# Antibody side chains at the surface of a SnoaL-like domain-containing protein

An arginine in a loop of the target, a SnoaL-like domain-containing protein from Sphaerobacter, sits between the heavy and light chains of the antibody Fv examined here.

Target sequence: MAAIDLAREYISRVNGRDGSGAAALFAQDGEIIAPVGRVYRGWDAIAAFIEAAPPATTAQIAERTMGTHRVVLHGVVQTPRFAPAQIEWIFDVDGDRIRRLTINHLRD

Starting design: VH: EVQLVQSGAEVKKPGSSVKVSCKASGGSLISGETNWVRQAPGQGLEWMGGILVVFDITNYAQKFQGRVTITADESTSTAYMELSSLRSEDTAVYFCARSTAKNLDALEIWGQGTMVTVSS VL: QSVLTQPPSASGTPGLRVTISCSGSSSIIGDNDVNWYQHLPGTAPKLLIHSNNKRPSGVPDRFSGSKSGTSASLAISGLQSEDEADYYCAANGSKTYADVFGGGTKLTVL

Folding the sequences together gives this model.
């Protein structure tokens, strides 16, 4: 599975509220780095983060590949009480698994 | 089950600031939104603002823009609401309330409330 | 003035049915789900109805909600003395993304 396919599948599973399935896309010792800098390492922690994260409308995703190992997604996350937020997802891929996902809130 | 425990009552002078804490026990702050709602004596409920910790975003009611700051400390599972330039009209009970990841729209879990009295 | 309009008071007889209305605009009630909260003064508010017509776990089935056009309604059947409380509708104010509460309805059980 190409790096871009992993990134797209992650967004699809998160939007479908499949936290265990999204976590399975990661390496066993993979990690998510949340916008506040907290690190969630390993399948159980990643699944818990994704399942605890609010369901959000993710739309207007722009995709950029950087070689075969990094994908950057820029999209808009919208929830009931917040103006649309510009979010950056940086996927670092090793083989067919996500090694690290960094999530940034892009301020205007 | 998740519980929200707020800091104790405060008496403040006009022009000062108050910072009310809201600690989540039995759950994580990244689950859902944490919101602040107040009720002045004889008045209805009034939404002040909220924070979505997972994406580090905030929103404030226009009435409080510039006077309210909502923050969170994920390591202690505690959210904070600071209201500055206090006036007597800010005398109210301040509630924290949370939506859950299942329904971000509804405020399902409420703290016990914190009475803030602003008097000279 | 509240963007969501509720009658300031309502009354009902024990055992009978009472309804509380909530009206707004198409950009608020039309486009957004309506939630209802029960508030006994001196306590924390309690979520009664979410997503227009759904009850959270632990809320008795005699509470029901509905929405049609720009109006929402809370109905309480089998009215009991402990239902005497303040009731608030709430919805998202689409342009501001801010939550909006109705002015509240004080329900008296006679």
């Amino acid at each position: 599975m190409a790096a871009i396919d992993l990134a797209r599948e992650y967004i699809s599973r998160v939007n479908g509220r499949d936290g265990s399935g999204a976590a399975a896309l990661f390496a066993q010792d993979g990690e998510i780095i949340a916008p506040v800098g907290r690190v969630y390492r390993g399948w159980d922690a990643i699944a818990a983060f994704i399942e605890a994260a609010p369901p959000a409308t993710t739309a207007q995703i722009a995709e950029r590949t950087m070689g075969t190992h990094r994908v950057v997604l820029h999209g808009v996350v919208q929830t009931p009480r917040f103006a649309p937020a510009q979010i950056e997802w940086i996927f670092d891929v090793d083989g067919d698994r996500i090694r690290r996902l960094t999530i940034n809130h892009l301020r205007d | 089950e998740v519980q929200l425990v707020q800091s104790g009552a405060e008496v403040k002078k006009p022009g000062s600031s108050v910072k009310v804490s809201c600690k989540a026990s039995g759950g994580s702050l990244i689950s859902g939104e944490t919101n602040w709602v107040r009720q002045a004596p004889g008045q209805g409920l009034e939404w002040m603002g909220g924070i979505l910790v997972v994406f580090d975003i905030t929103n404030y009611a226009q009435k409080f823009q510039g006077r309210v700051t909502i923050t969170a400390d994920e390591s202690t599972s505690t959210a904070y609401m600071e209201l500055s330039s206090l006036r007597s009209e800010d005398t109210a009970v301040y509630f924290c309330a949370r939506s859950t990841a299942k329904n971000l729209d509804a405020l399902e879990i409420w703290g016990q409330g914190t009475m803030v009295t602003v008097s000279s | 003035q509240s963007v969501l309009t509720q009658p300031p008071s309502a009354s009902g007889t024990p055992g009978l049915r009472v309804t509380i209305s909530c009206s707004g605009s198409s950009s608020i009630i039309g486009d957004n789900d309506v939630n209802w909260y029960q508030h006994l003064p001196g306590t924390a508010p309690k979520l009664l109805i979410h997503s227009n017509n759904k009850r959270p776990s632990g809320v008795p089935d005699r509470f029901s909600g509905s929405k049609s056009g720009t109006s929402a309604s809370l109905a309480i059947s089998g009215l009991q003395s402990e239902d005497e409380a303040d009731y608030y509708c709430a919805a998202n104010g689409s342009k501001t993304y801010a939550d909006v509460f109705g002015g509240g309805t004080k329900l008296t059980v006679l």

Every structure and every effect on binding below comes from computation, not experiment. Binder residues carry the prefix H: or L: for the heavy or light chain, and target residues have none. Numbering is sequential along each chain and follows no antibody scheme.

## CDR-L3 at the Arg81 loop

The first design makes the replacement L:N92Y in CDR-L3, where L:Asn92 hydrogen-bonds to the backbone of Pro80. Its predicted association with the target is favored over that of the starting design, and the replacement is kept. L:Tyr92 lies against Arg81 and bonds to its backbone, while H:Asp105 trades a backbone hydrogen bond to Arg81 for a salt bridge. The larger side chain may cover this loop more fully.

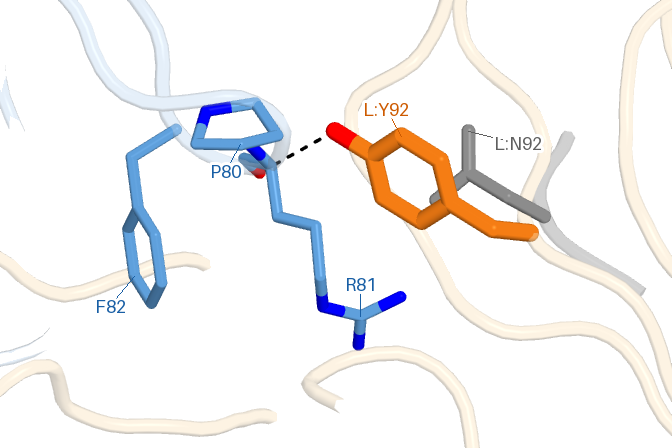
L:N92Y near Pro80, Arg81 and Phe82, with the old binder laid onto the new pose, the old side chain gray, the new one orange and target residues blue. Throughout, dashed lines are the polar contacts of just the one model drawn; the text counts only contacts that most of the models share.

## CDR-H1 and CDR-H2

The next design combines H:E33D and H:F55Y. H:Glu33, in CDR-H1, forms a salt bridge with Arg81 and touches Phe82, while H:Phe55, in CDR-H2, rests on the strand residues Val77, Ile87 and Ile103. The pair is a probable improvement in computed binding, and both replacements are carried forward. H:Asp33 keeps the salt bridge, H:Tyr55 also reaches Pro54, and H:Asn35 and H:Trp47 now meet Arg81, although the H:Asp105 bridge is lost. A shorter acid may let the arginine settle differently, but this design cannot separate the two effects.

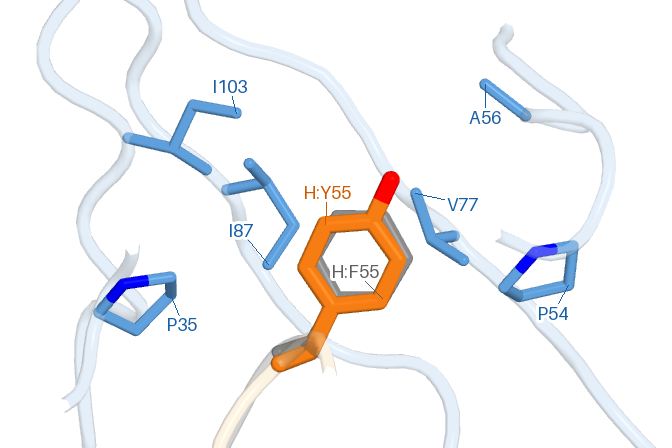
H:F55Y among Pro54, Val77, Ile87 and Ile103.

H:D56E lengthens a CDR-H2 acid that touches Val36 and holds Arg107 through a backbone hydrogen bond and a salt bridge. Predicted affinity holds steady, and H:Asp56 stays. The glutamate retains Val36 and the backbone bond but loses the salt bridge, which may matter little or be offset by contacts gained in CDR-H3.

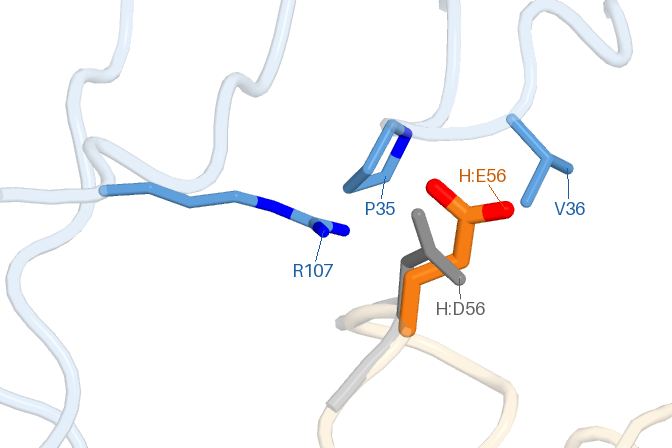
H:D56E beside Pro35, Val36 and Arg107.

## The CDR3 loops around Arg81

L:Y97F removes the hydroxyl from a CDR-L3 tyrosine lying along Phe82, Ala83 and Pro84. Modelled binding goes down, so the tyrosine is retained. Phenylalanine touches the same residues, and the contacts do not explain the apparent value of the hydroxyl.

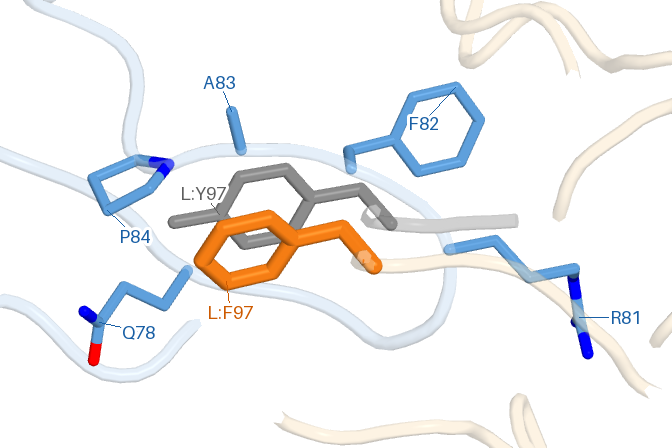
L:Y97F alongside Phe82, Ala83 and Pro84.

H:L104F enlarges a CDR-H3 leucine that meets Pro54, Thr79 and Pro80 and bonds to Arg81 through its backbone. The computed association seems to hold, and the best design so far is unchanged. The ring keeps Pro54, Thr79 and the backbone bond, while neighboring H:Asp105 takes over the Pro80 contact, plausibly an even exchange.

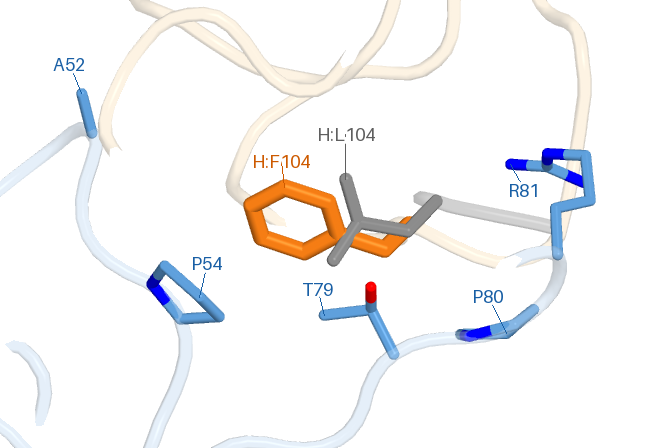
H:L104F near Pro54, Thr79, Pro80 and Arg81.

L:D99E extends a CDR-L3 acid that lies against Arg81 and forms a salt bridge with it. For this binder, predicted association is favored over the best design so far, and the replacement is adopted. L:Glu99 makes the same contacts, and H:Asp105 regains its salt bridge with Arg81. The extra methylene may place the carboxylate at a more comfortable distance from the arginine's positive charge.

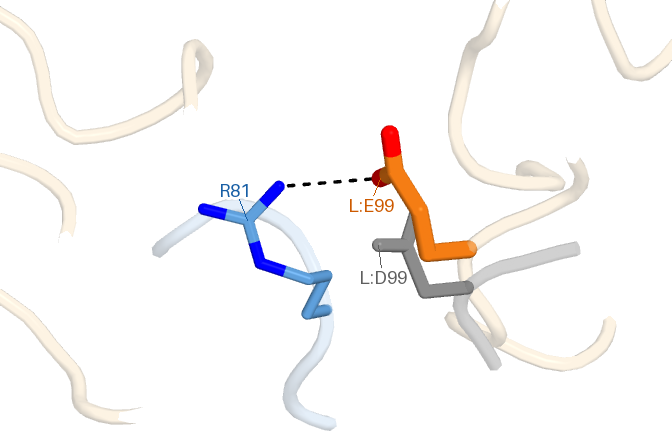
L:D99E beside Arg81.

## The hydrophobic patch near Pro54

Another design pairs H:Y55D with H:L104V. H:Tyr55 covers Pro54, Val77 and Ile87, and H:Leu104 spans Pro54, Thr79 and Pro80. The prediction is a probable impairment of binding, and neither replacement is kept. H:Asp55 leaves the patch and only grazes Pro35 and His105, while H:Val104 loses Thr79. A small charged group probably suits this nonpolar surface poorly, though the shorter valine may share the cost.

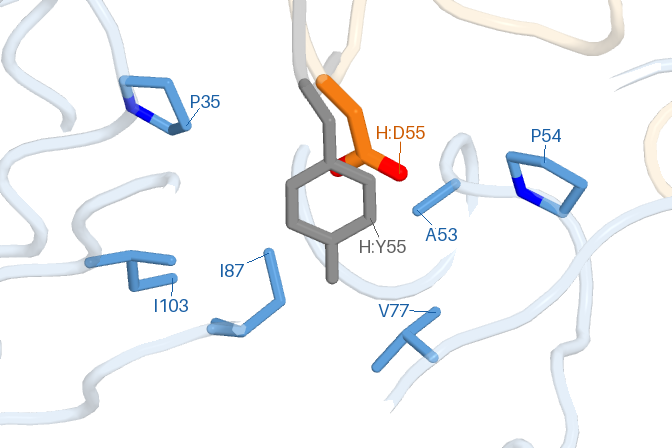
H:Y55D with Pro35, Pro54, Val77, Ile87 and Ile103.

## Where the two chains meet Arg81

H:D33Q and L:E99Y together put neutral side chains in place of acids that each form a salt bridge with Arg81. Predicted affinity goes down sharply, and both acids stay. H:Gln33 retains only Phe82, L:Tyr99 finds no stable contact, and H:Asn35 and H:Trp47 also let go of Arg81. Loss of charge pairing is the likely cause, although the share of each replacement is unresolved.

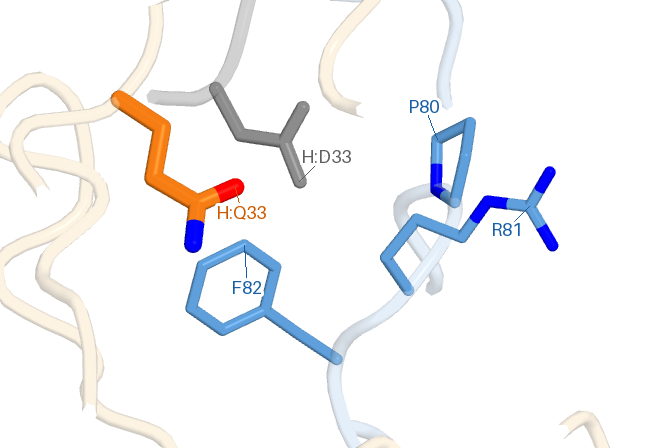
H:D33Q next to Pro80, Arg81 and Phe82.

H:N59Y changes a CDR-H2 asparagine that hydrogen-bonds to the Arg81 backbone and touches Phe82. Computed binding falls steeply, and the design is set aside. The antibody adopts a different pose, with H:Tyr59 against Arg38 and Tyr40 and hydrogen-bonded to the latter. The ring may be too large for the place that the small amide occupies.

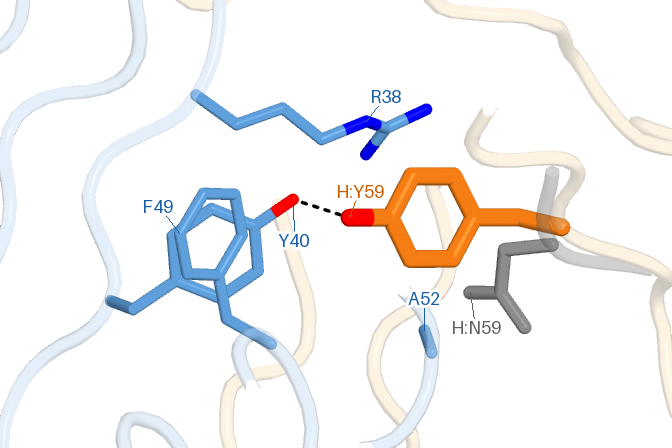
H:N59Y near Arg38 and Tyr40, with the old binder laid onto the new pose.

H:L107Q puts a polar amide at a CDR-H3 position where leucine only brushes Arg81. The modelled association seems to deteriorate greatly, and the leucine is retained. The complex cannot be placed reliably, so no new contacts can be assigned. A nonpolar side chain may be needed to support the binder's own structure here, but this is conjecture.

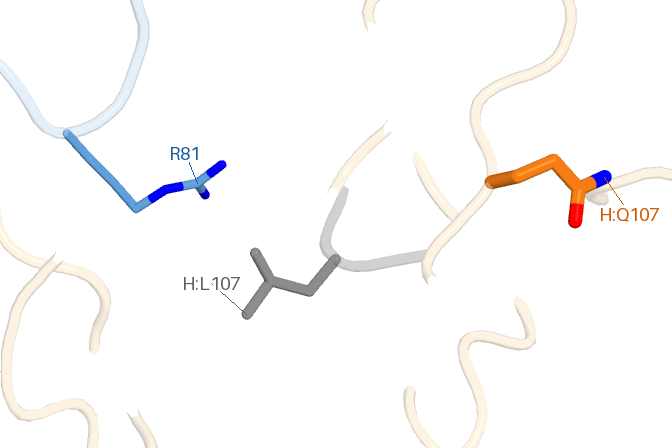
H:L107Q near Arg81, with the variant laid onto the earlier design's pose.

L:E99H exchanges the light-chain glutamate paired with Arg81 for histidine, leaving H:Asp33 in place. Predicted association is strongly disfavored relative to the best design so far, and L:Glu99 remains. The histidine makes no lasting contact with the target, and H:Asn35 and H:Trp47 again lose Arg81. As a mostly neutral ring, histidine cannot stand in for a carboxylate, which suggests that the charge at L:99 helps position the arginine for its other partners.

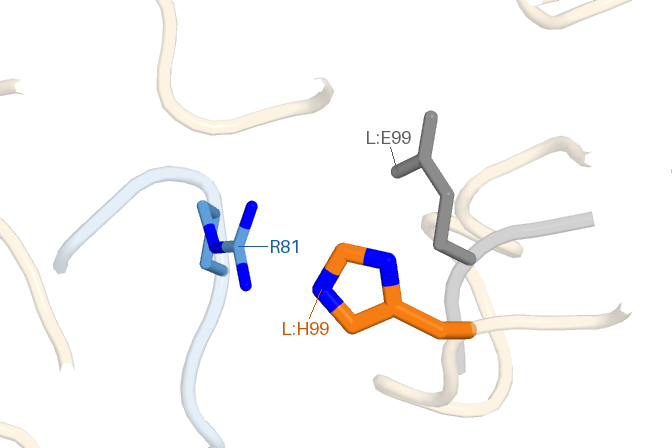
L:E99H beside Arg81.

## The surface from Pro54 to Pro84

H:L104F returns, now in the presence of L:Glu99, with the leucine again touching Pro54, Thr79 and Pro80. It is a probable wash for computed binding and is not adopted. Phenylalanine preserves these contacts and the backbone bond to Arg81, so its additional bulk appears to offer nothing that leucine lacks.

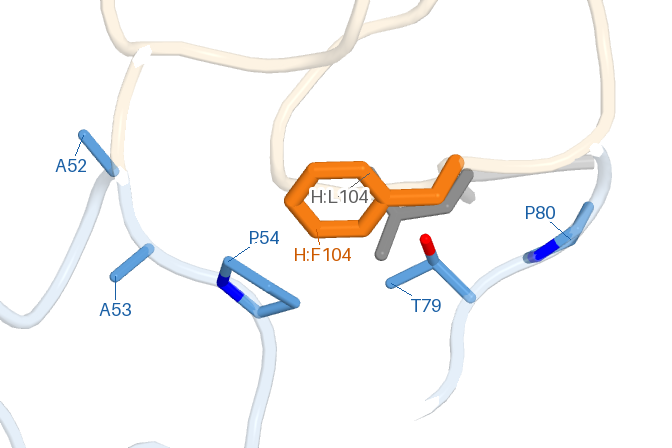
H:L104F among Ala53, Pro54, Thr79 and Pro80.

H:Y55G and L:Y97I remove the ring covering Pro54, Val77 and Ile87 and the ring lying along Arg81 to Pro84. Expected affinity goes down, and both tyrosines stay. H:Gly55 makes only glancing contact with Pro35 and His105, L:Ile97 keeps just Phe82 and Ala83, and the H:Asp105 salt bridge disappears. Reduced packing at either site, or both, could account for the decline.

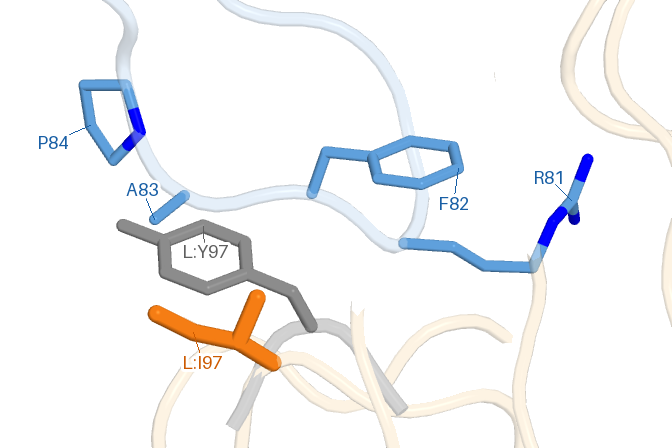
L:Y97I alongside Arg81, Phe82, Ala83 and Pro84.

H:Y55F restores the original phenylalanine where tyrosine covers Pro54, Val77 and Ile87. Predicted binding stays put, and H:Tyr55 is retained. Phenylalanine touches the same residues and Ile103, so the hydroxyl seems dispensable. This points to H:E33D as the likelier source of the earlier paired gain, although the light chain has since changed.

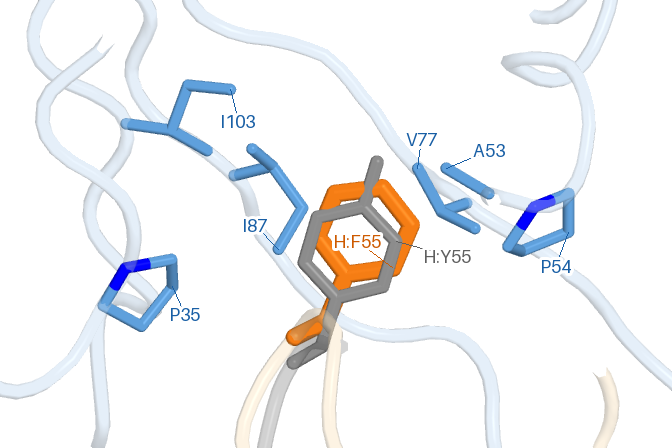
H:Y55F among Pro54, Val77, Ile87 and Ile103.

## CDR-H3 beside Arg81

H:L107F places an aromatic ring where leucine lightly contacts Arg81. The modelled association seems to hold, and the leucine stays. H:Phe107 rests more fully against the arginine without evident benefit. Taken with the glutamine result, this suggests that nonpolar character matters more here than the extent of target contact.

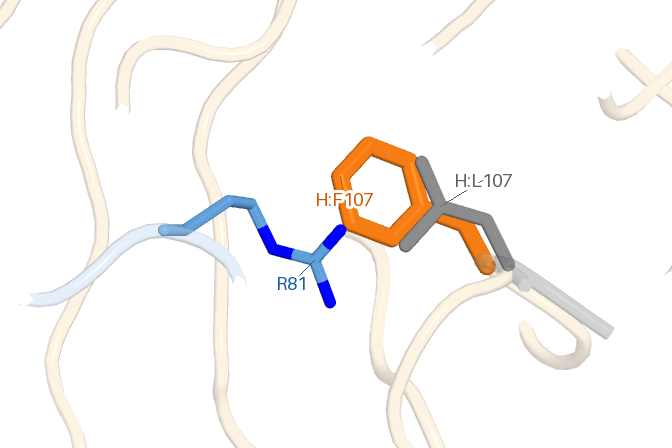
H:L107F beside Arg81.

H:D105N neutralizes an aspartate that touches Pro80 and engages Arg81 through a salt bridge and a backbone hydrogen bond. Predicted association is on par with the best design so far, which keeps H:Asp105. The asparagine preserves only the backbone bond. This charge is probably redundant while H:Asp33 and L:Glu99 pair with the arginine.

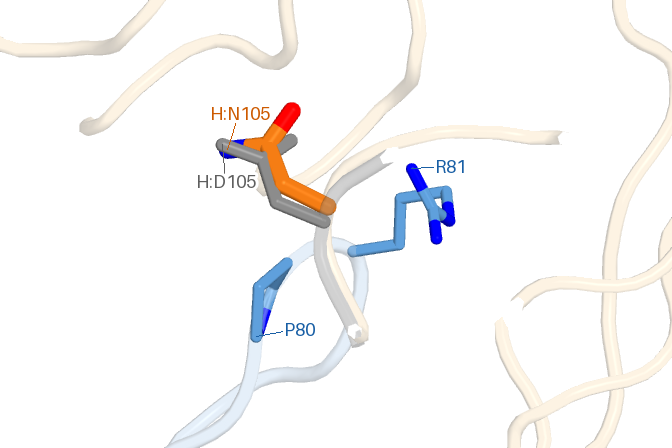
H:D105N next to Pro80 and Arg81.

## The whole interface

The best design overall carries H:E33D, H:F55Y, L:N92Y and L:D99E. It is predicted to bind far better than the starting design, and its interface is modelled with confidence.

Final design: VH: EVQLVQSGAEVKKPGSSVKVSCKASGGSLISGDTNWVRQAPGQGLEWMGGILVVYDITNYAQKFQGRVTITADESTSTAYMELSSLRSEDTAVYFCARSTAKNLDALEIWGQGTMVTVSS VL: QSVLTQPPSASGTPGLRVTISCSGSSSIIGDNDVNWYQHLPGTAPKLLIHSNNKRPSGVPDRFSGSKSGTSASLAISGLQSEDEADYYCAAYGSKTYAEVFGGGTKLTVL

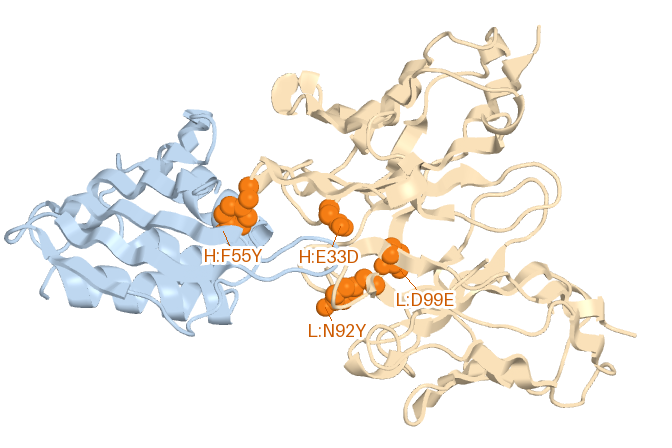
The final complex, with the target pale blue, the binder pale orange and side chains that differ from the start as orange spheres.

The predictions favor a binder that surrounds Arg81 with well-placed acids: glutamate at L:99 and, less certainly, aspartate at H:33. Along the same target loop they favor the small hydrogen-bonding amide of H:Asn59 and tyrosines at L:92 and L:97, the latter with its hydroxyl. The patch of Pro54, Val77 and Ile87 accepts tyrosine or phenylalanine at H:55, and either leucine or phenylalanine serves at H:104 and H:107. The salt bridges of H:Asp56 and H:Asp105 appear optional.

The predictions weigh most heavily against removing the charge at L:99, placing a bulky ring at H:59 or making H:107 polar. Designs that shrink H:55 together with H:104 or L:97 are also disfavored.